User: The target is a papain-like cysteine protease family protein from Eubacterium.

Target sequence: MNKKIDYIIKGINIKNDTNSGTISCEIADKATYTPEFLNTASNVVVCGLFNQQGQGKYGLCWAASVATIVNYRNGTAYTAKNVADRMGIEYNTGGTLENASLALNLYGVMYKAIYNQISWTLVKKNIDQKIPIYVAATSSGNGHAVACFGYKVNNQKKYVYFWNPGTQSTSIVLYKTAGTTFSYNNSVWTWKYTAARNG

Starting nanobody: QVQLQESGGGLVQAGGSLRLSCAASGNTSSIKARGWYRQAPGKEREFVAAIYSGDYTKYADSVKGRFTISRDNAKNTVYLQMNSLKPEDTAVYYCASTPYDYWGQGTQVTVSS

This is the structural model for those sequences.
């Protein structure tokens, strides 16, 4: 039964020109990964030289997250628009997990679509090999995509590092097996689907 | 594997210039991009500049207009031209590559007033 595709993983425009585009996500820790800093602490693993892409004022979170991953893996400078154009997808229609997985594969990085959050073991396996993870999150029927590029373990708590193309910033988020959540645009988003090399 | 070797560091007066080099050896076909980080005493290691495919470049705000990154693919070498140096540019400069985040051993740059 493959008709329950991720119905729509849309980029949510962070712009509501009145207020909502300026509200930042609150997380347990402020990210220390700027300006593209490489943390050398033994309990932190991150992908470095990360050429992050923002989604702009478009529904391009999926494409920006793809571009960010491809740019790290291949040393390129693609934009969210470049990815959407390559896929023939309009800038505001959003992209599915399958669109993102296909785009990643067309750029040669060979990711698999996974219709769940992945386990901590798989988070570590991908990130220890310096392979970022595409994350699709949902809130009340809306979708948002981020790129997981690192993790931290502190006092037995497990954290993931997300690049959020909507805020153009890094979030450090407590990983939970029952569903990792983060705040964005006055909503709580839950990690629902994944594209990963190792899955 | 990949080895990165920095050179060109040294002591220079404020307002002066230096050019750093990062030569790559080993499995250099695995290198997709290279860049520079620096670490001053008592501070965290910070991004300086990187060069990507198609000669797209990225710079930290603190060095824009003063530093230029470039490469010579025939020599597998990336350069950082540092002009108008200031005492706050004093640091160990590290070459790094992506993916897999290979690092050089660092080269000291000291800018005296």
């Amino acid at each position: 039964m493959n008709k329950k595709i991720d119905y729509i993983i849309k980029g949510i425009n962070i712009k509501n020109d009145t207020n909502s585009g300026t509200i930042s996500c609150e997380i347990a820790d402020k990210a220390t990964y700027t300006p593209e800093f490489l943390n050398t602490a033994s309990n932190v693993v991150v992908c470095g030289l990360f050429n992050q892409q923002g989604q702009g004022k478009y529904g391009l979170c999926w494409a920006a997250s793809v571009a960010t991953i491809v740019n790290y893996r291949n040393g390129t400078a693609y934009t969210a628009k470049n990815v959407a154009d390559r896929m023939g997808i309009e800038y505001n229609t959003g992209g599915t997990l399958e669109n993102a997985s296909l785009a990643l594969n067309l750029y040669g990085v060979m990711y698999k679509a996974i219709y769940n959050q992945i386990s901590w073991t798989l988070v570590k396996k991908n990130i220890d090999q310096k392979i970022p993870i595409y994350v699709a999150a949902t809130s009340s029927g809306n979708g948002h995509a981020v790129a997981c590029f690192g993790y931290k373990v502190n006092n037995q708590k497990k954290y993931v590092y997300f690049w959020n193309p909507g805020t153009q910033s890094t979030s450090i988020v407590l990983y939970k097996t029952a569903g990792t959540t983060f705040s964005y645009n006055n909503s709580v988003w839950t990690w629902k689907y994944t594209a990963a090399r190792n899955g | 594997q990949v080895q990165l070797q920095e050179s060109g560091g040294g002591l220079v007066q404020a307002g002066g210039s230096l050019r750093l080099s990062c030569a790559a050896s080993g499995n250099t076909s695995s290198i997709k991009a290279r860049g520079w980080y620096r670490q001053a005493p008592g501070k965290e290691r910070e991004f300086v500049a990187a060069i990507y495919s198609g000669d797209y470049t990225k710079y930290a705000d603190s060095v824009k207009g003063r530093f230029t990154i470039s490469r010579d693919n025939a020599k597998n070498t990336v350069y950082l031209q540092m002009n108008s140096l200031k005492p706050e540019d004093t640091a160990v400069y590290y070459c790094a590559s992506t993916p897999y985040d290979y690092w050089g051993q660092g080269t000291q740059v000291t800018v005296s007033s």

Where does the binder sit?

Reply: It covers a site made mostly of loops, around target Leu49 and Gly75, with Tyr72 contributed by a helix. The binder's CDR3 loop meets target Leu49, Tyr72 and Lys130, while CDR1 and CDR2 lie along target Asn74 to Ala77. All structures and effects described here come from computation, not from laboratory measurement.

User: What does the binder replacement Pro99Arg do?

Reply: This mutant is predicted to bind far worse than the start. Pro99 in CDR3 rests against target Tyr72, and with arginine the binder cannot be placed reliably. The compact proline ring may both suit that aromatic surface and hold the loop in shape.

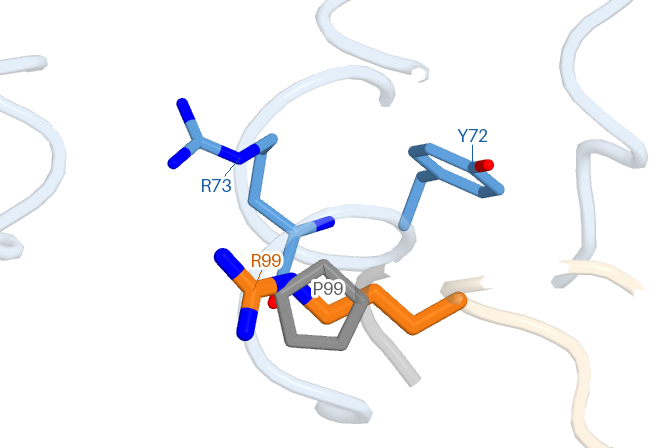
Pro99Arg near target Tyr72 and Arg73, with the old side chain gray, the new one orange and target residues blue. Throughout, dashed lines are the polar contacts of just the one model drawn; some don't hold up in repeat predictions, and the text doesn't count them.

User: And Ala50Pro with Lys58Leu?

Reply: The pair gives a large predicted loss. In CDR2, Ala50 grazes target Leu49 and Lys58 hydrogen-bonds to target Gln52, but the mutant has no dependable bound structure. Leucine cannot make that bond, and proline may distort the backbone, so either could be responsible.

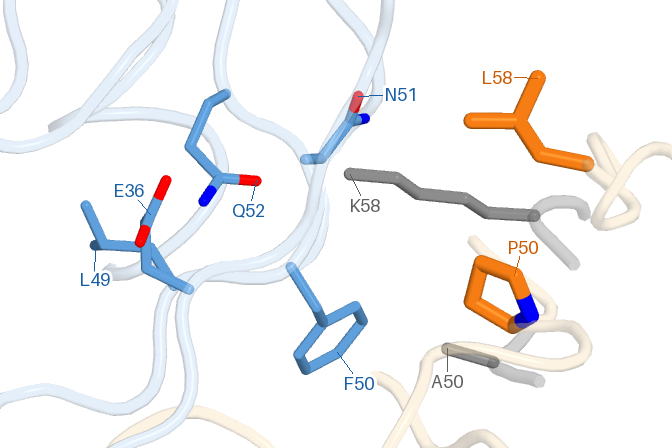
Ala50Pro and Lys58Leu near target Glu36, Leu49 and Gln52.

User: How does Asp101Gly fare?

Reply: It is predicted to impair binding severely. Asp101 in CDR3 hydrogen-bonds to target Tyr72 and the Gly48 backbone, and forms a salt bridge with target Lys130. Glycine has no side chain for this network, which probably explains why no convincing complex emerges.

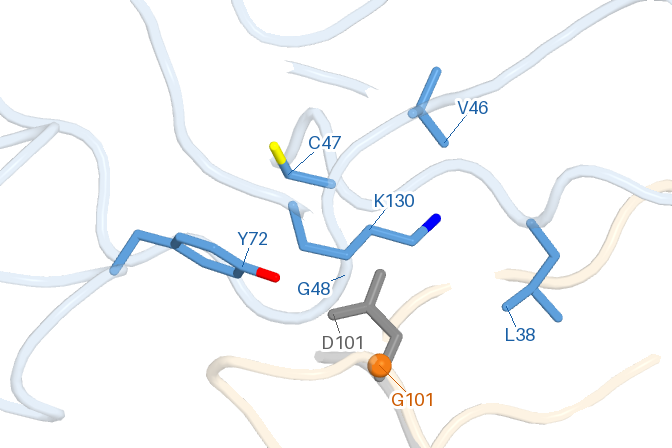
Asp101Gly near target Gly48, Tyr72 and Lys130.

User: What about Ser30Ile with Ser53Gln?

Reply: This mutant is predicted to bind better and becomes the best design so far. Position 30 in CDR1 has no lasting target contact before or after. In CDR2, Gln53 keeps the backbone-to-backbone hydrogen bond with target Gly75, and trades serine's additional bond there for packing against target Gly75 and Thr76. The binder shifts, bringing its Pro99 against target Arg73. Glutamine's longer reach may help, though neither replacement is tested alone.

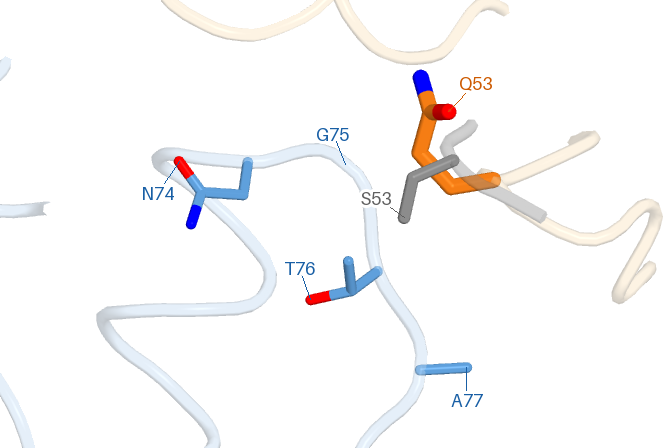
Ser53Gln near target Gly75 and Thr76.

User: With both carried forward, what does Thr98Ser do?

Reply: It brings a predicted gain and joins the best design so far. Like threonine, this CDR3 serine contacts target Leu49 and Tyr72 and hydrogen-bonds to the Tyr72 backbone. Losing a methyl group may let the binder settle differently: its Ala33 eases off target Gly75, while framework Tyr37 meets target Leu38 and framework Glu44 meets target Phe37. Binder Arg45 also gains a backbone hydrogen bond with Leu38.

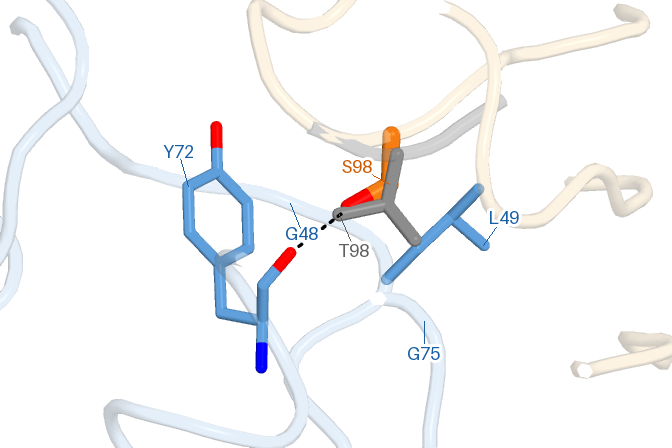
Thr98Ser near target Leu49 and Tyr72.

User: On that design, what about Pro99Leu with Asp101Glu?

Reply: Binding is predicted to be far worse. Binder Pro99 lies against target Tyr72 and Arg73, and Asp101 bonds to target Gly48, Tyr72 and Lys130, whereas the mutant's placement is uncertain. Glutamate keeps the charge but may overreach, and leucine may loosen the loop.

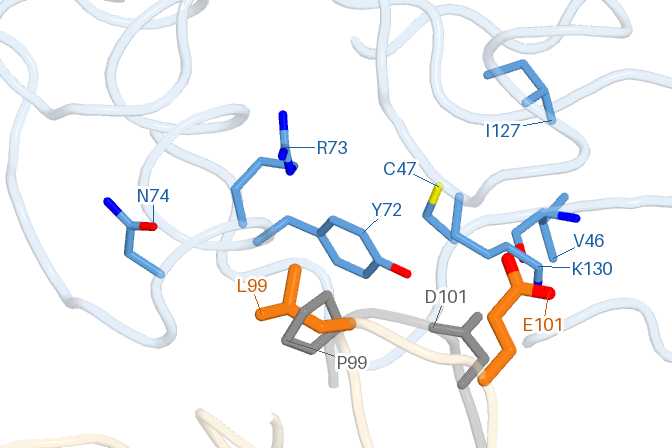
Pro99Leu and Asp101Glu laid onto the earlier design's pose, near target Tyr72, Arg73 and Lys130.

User: And Lys32Trp with Pro99Phe?

Reply: A large loss is predicted. Lys32 in CDR1 contacts target Asn74, and Pro99 contacts target Tyr72 and Arg73. With aromatic rings at both positions, no reliable complex appears. They may be too bulky, but their effects cannot be separated.

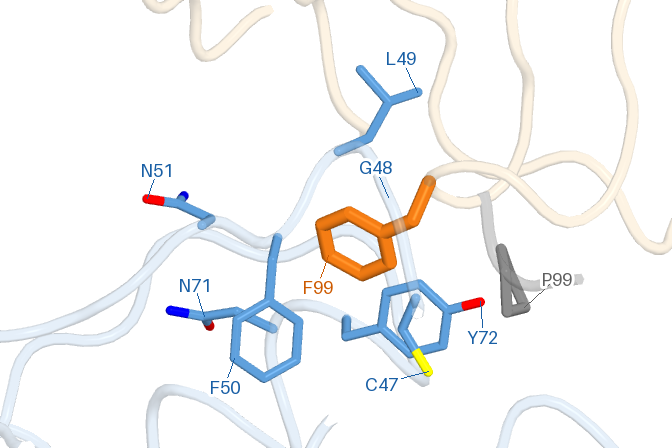
Pro99Phe laid onto the earlier design's pose, near target Leu49, Asn71 and Tyr72.

User: What happens with Ser97Ala?

Reply: The mutant is predicted to bind worse than the best design so far. Either residue at this CDR3 position only brushes target Leu49, so the contacts do not explain the loss. The serine hydroxyl might support the loop's own shape.

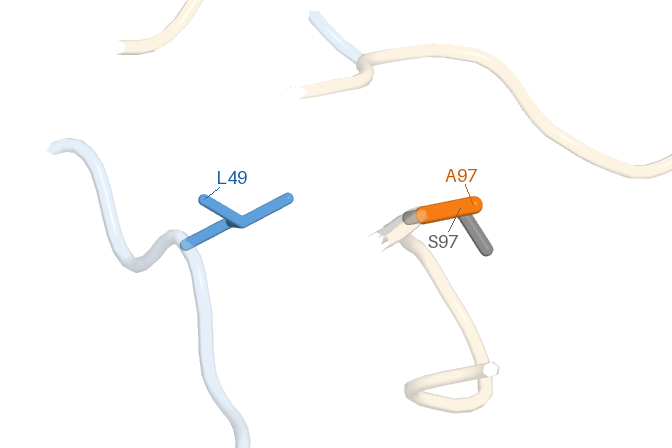
Ser97Ala beside target Leu49.

User: How about Tyr56Trp with Ser98Glu?

Reply: Together they are predicted to impair binding greatly. Tyr56 in CDR2 leans on target Ala77, and binder Ser98 fits against target Leu49 and Tyr72. The mutant's contacts cannot be assigned with confidence. A long, charged glutamate may suit those neighbors poorly, though the larger tryptophan could also contribute.

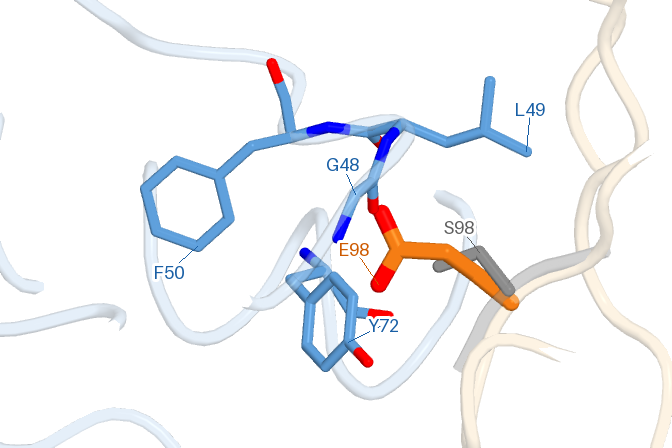
Ser98Glu laid onto the earlier design's pose, near target Leu49 and Tyr72.

User: And Tyr52Gln with Ser98Ala?

Reply: This mutant is predicted to bind far worse, and it finds no clear position on the target. Glutamine removes the CDR2 ring that lies against target Asn51 and Gly75, while alanine lacks a hydroxyl for bonding to the target's Tyr72 backbone. Either loss could matter.

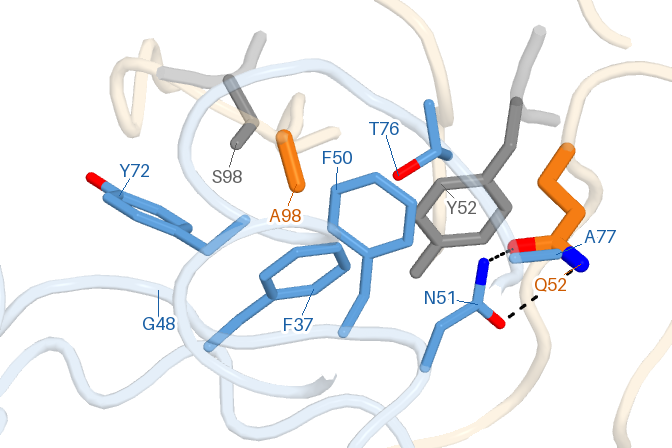
Tyr52Gln and Ser98Ala near target Asn51, Tyr72 and Thr76.

User: What do Ser98Ile and Tyr100Pro do?

Reply: They cause a large predicted loss, with no trustworthy bound structure. Binder Ser98 and the Tyr100 backbone both hydrogen-bond to target Tyr72. Isoleucine swaps the hydroxyl for bulk, and proline constrains the backbone and removes its amide hydrogen, so each could disrupt this arrangement.

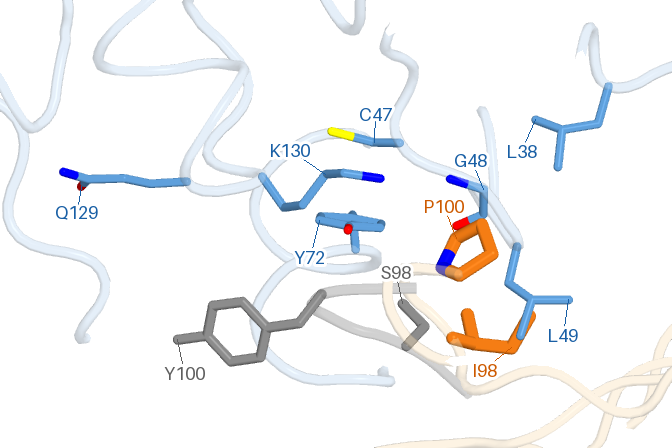
Ser98Ile and Tyr100Pro laid onto the earlier design's pose, near target Leu49, Tyr72 and Lys130.

User: What about Gln53Leu?

Reply: It is predicted to bind worse. Leucine preserves the backbone bond to target Gly75 but loses glutamine's packing against Gly75 and Thr76. An unbranched, polar side chain may follow this target loop more closely.

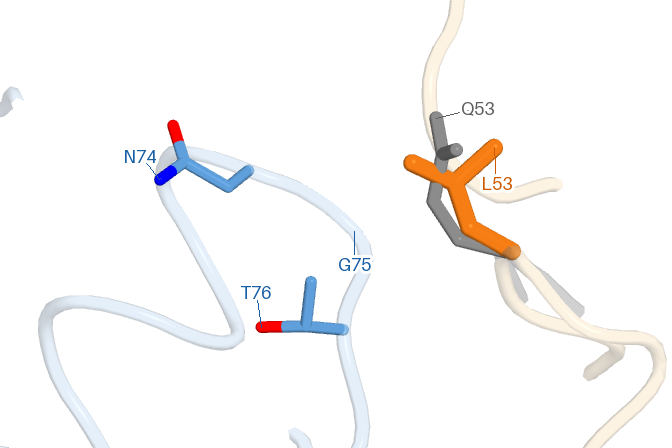
Gln53Leu near target Asn74, Gly75 and Thr76.

User: How does Ala50Met fare?

Reply: The predicted loss is large. Methionine makes fuller contact with target Leu49 than alanine does, and binder Lys58, Tyr100 and Trp103 gain contacts with target Asn51, Lys130 and Phe37, respectively. However, the framework contacts that arrive with Thr98Ser disappear. The extra bulk may push the binder out of a more favorable fit.

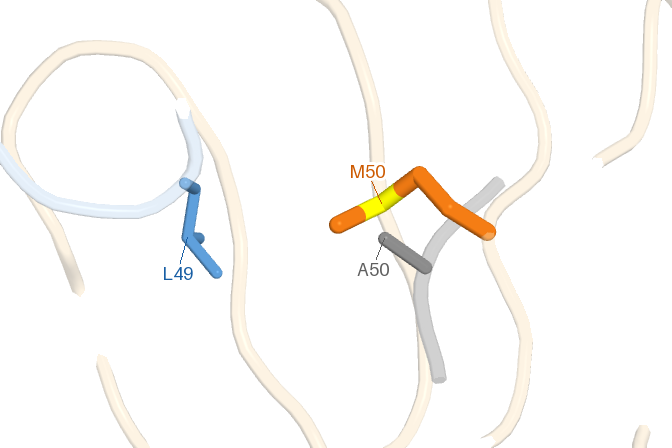
Ala50Met beside target Leu49.

User: And Asp101Ser?

Reply: This replacement is predicted to impair binding sharply. Serine only skims target Gly48, Tyr72 and Lys130, without aspartate's hydrogen bonds or salt bridge, and binder Pro99 loses target Arg73. As with glycine, the missing reach and negative charge are the likely cause.

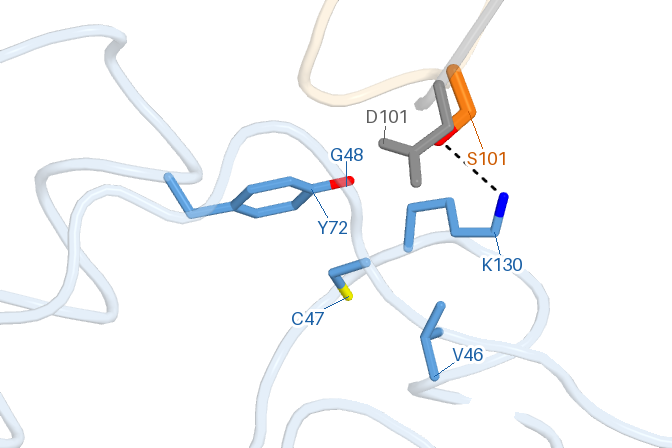
Asp101Ser near target Gly48, Tyr72 and Lys130.

User: What about Gln53Arg with Ser98Leu?

Reply: The mutant is predicted to bind far worse. Binder Gln53 lies along target Gly75 and Thr76, and Ser98 bonds to the target's Tyr72 backbone, but their replacements cannot be placed reliably. Leucine lacks the hydroxyl and may crowd the site, while arginine adds length and charge whose effect is unknown.

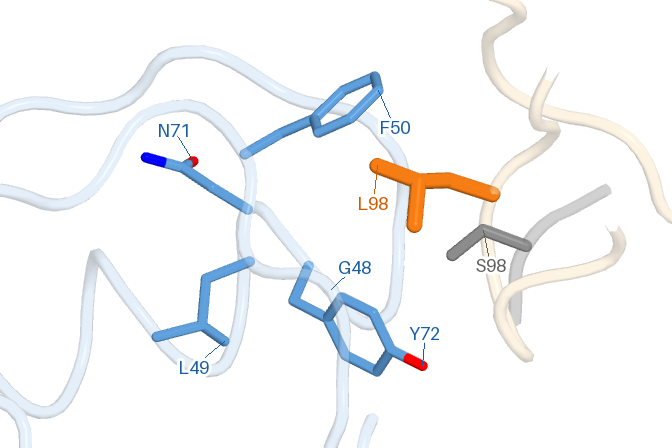
Ser98Leu near target Leu49 and Tyr72.

User: What does Ser97Val do?

Reply: It gives a large predicted loss. Valine, like serine, makes only glancing contact with target Leu49, but binder Pro99 separates from target Arg73. Taken with the alanine mutant, this suggests that the hydroxyl helps shape CDR3 and that branching disturbs it further.

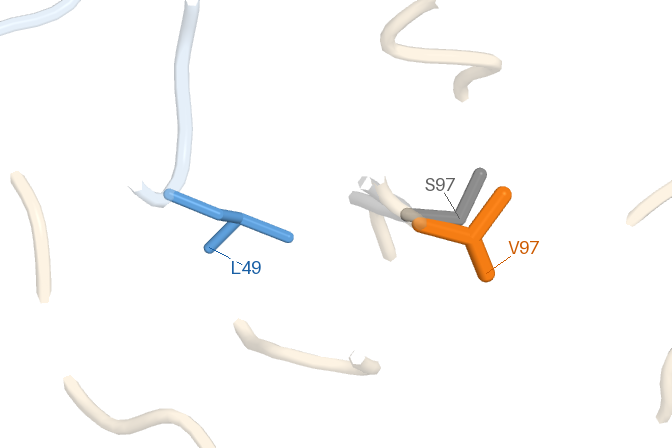
Ser97Val beside target Leu49.

User: How about Ala33Leu?

Reply: Far worse binding is predicted. Ala33 in CDR1 sits just within reach of target Leu49 and Gly75, and leucine leaves no well-defined complex. There may be too little room for a larger side chain.

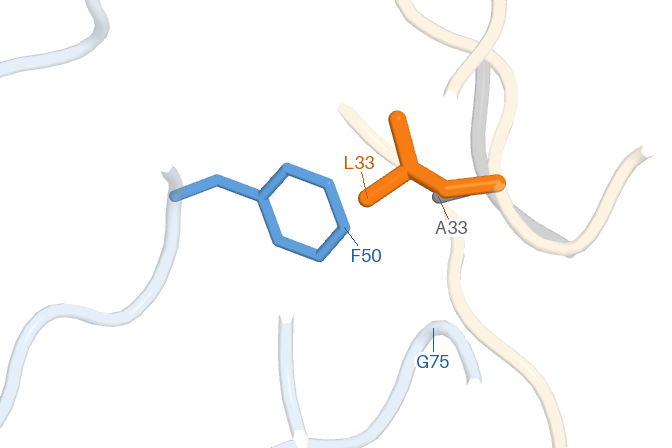
Ala33Leu near target Phe50 and Gly75.

User: And Tyr100Val?

Reply: It is predicted to impair binding greatly. The backbone hydrogen bond to target Tyr72 disappears, and valine only grazes Tyr72 and Lys130. Branching close to the main chain may bend CDR3, so even a backbone contact can depend on the side chain.

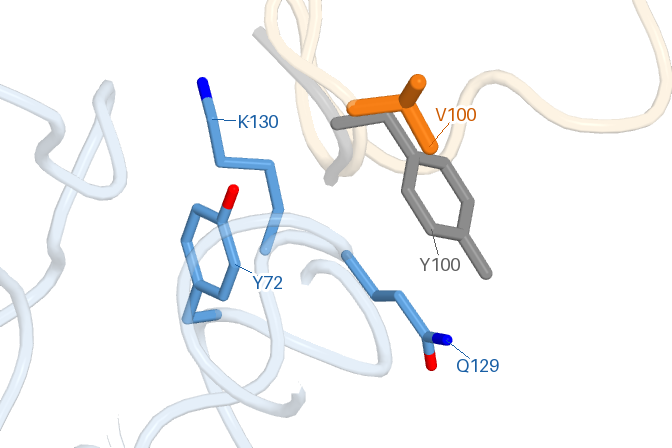
Tyr100Val near target Tyr72, Gln129 and Lys130.

User: Which design is best overall?

Reply: The one carrying Ser30Ile, Ser53Gln and Thr98Ser. It is predicted to bind far better than the start, with moderate confidence in the modelled interface.

Final sequence: QVQLQESGGGLVQAGGSLRLSCAASGNTSIIKARGWYRQAPGKEREFVAAIYQGDYTKYADSVKGRFTISRDNAKNTVYLQMNSLKPEDTAVYYCASSPYDYWGQGTQVTVSS

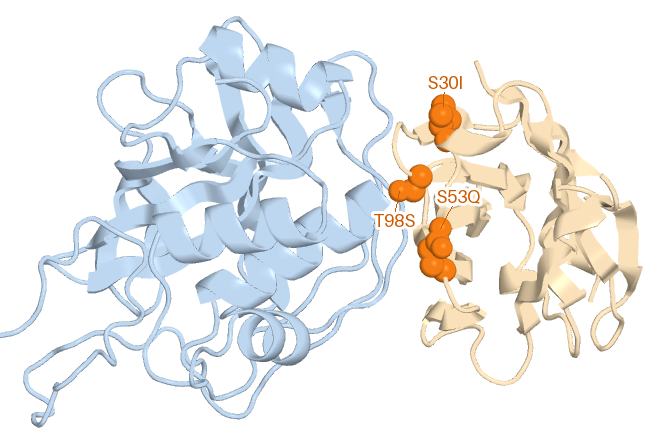
The final complex, with the target pale blue, the binder pale orange and side chains that differ from the start as orange spheres.

User: What does this target want from a binder?

Reply: The predictions favor a CDR3 fitted closely around target Tyr72: small, hydroxyl-bearing serines at 97 and 98, rigid proline at 99, tyrosine at 100, and aspartate at 101 to link target Gly48, Tyr72 and Lys130. In CDR2, they favor glutamine over leucine at 53, along target Gly75 and Thr76. Binder Tyr52, Tyr56 and Lys58 supply aromatic and polar contacts, though none is tested alone. Framework Tyr37 and Glu44 to Phe47 extend the interface over target Glu36 to Leu38 and Leu49.

The predictions argue against bulk at binder positions 33 and 50, valine at 97 or 100, and removing the proline at 99 or the carboxylate at 101. Large residues at 98 also look unfavorable, although that evidence comes from paired replacements.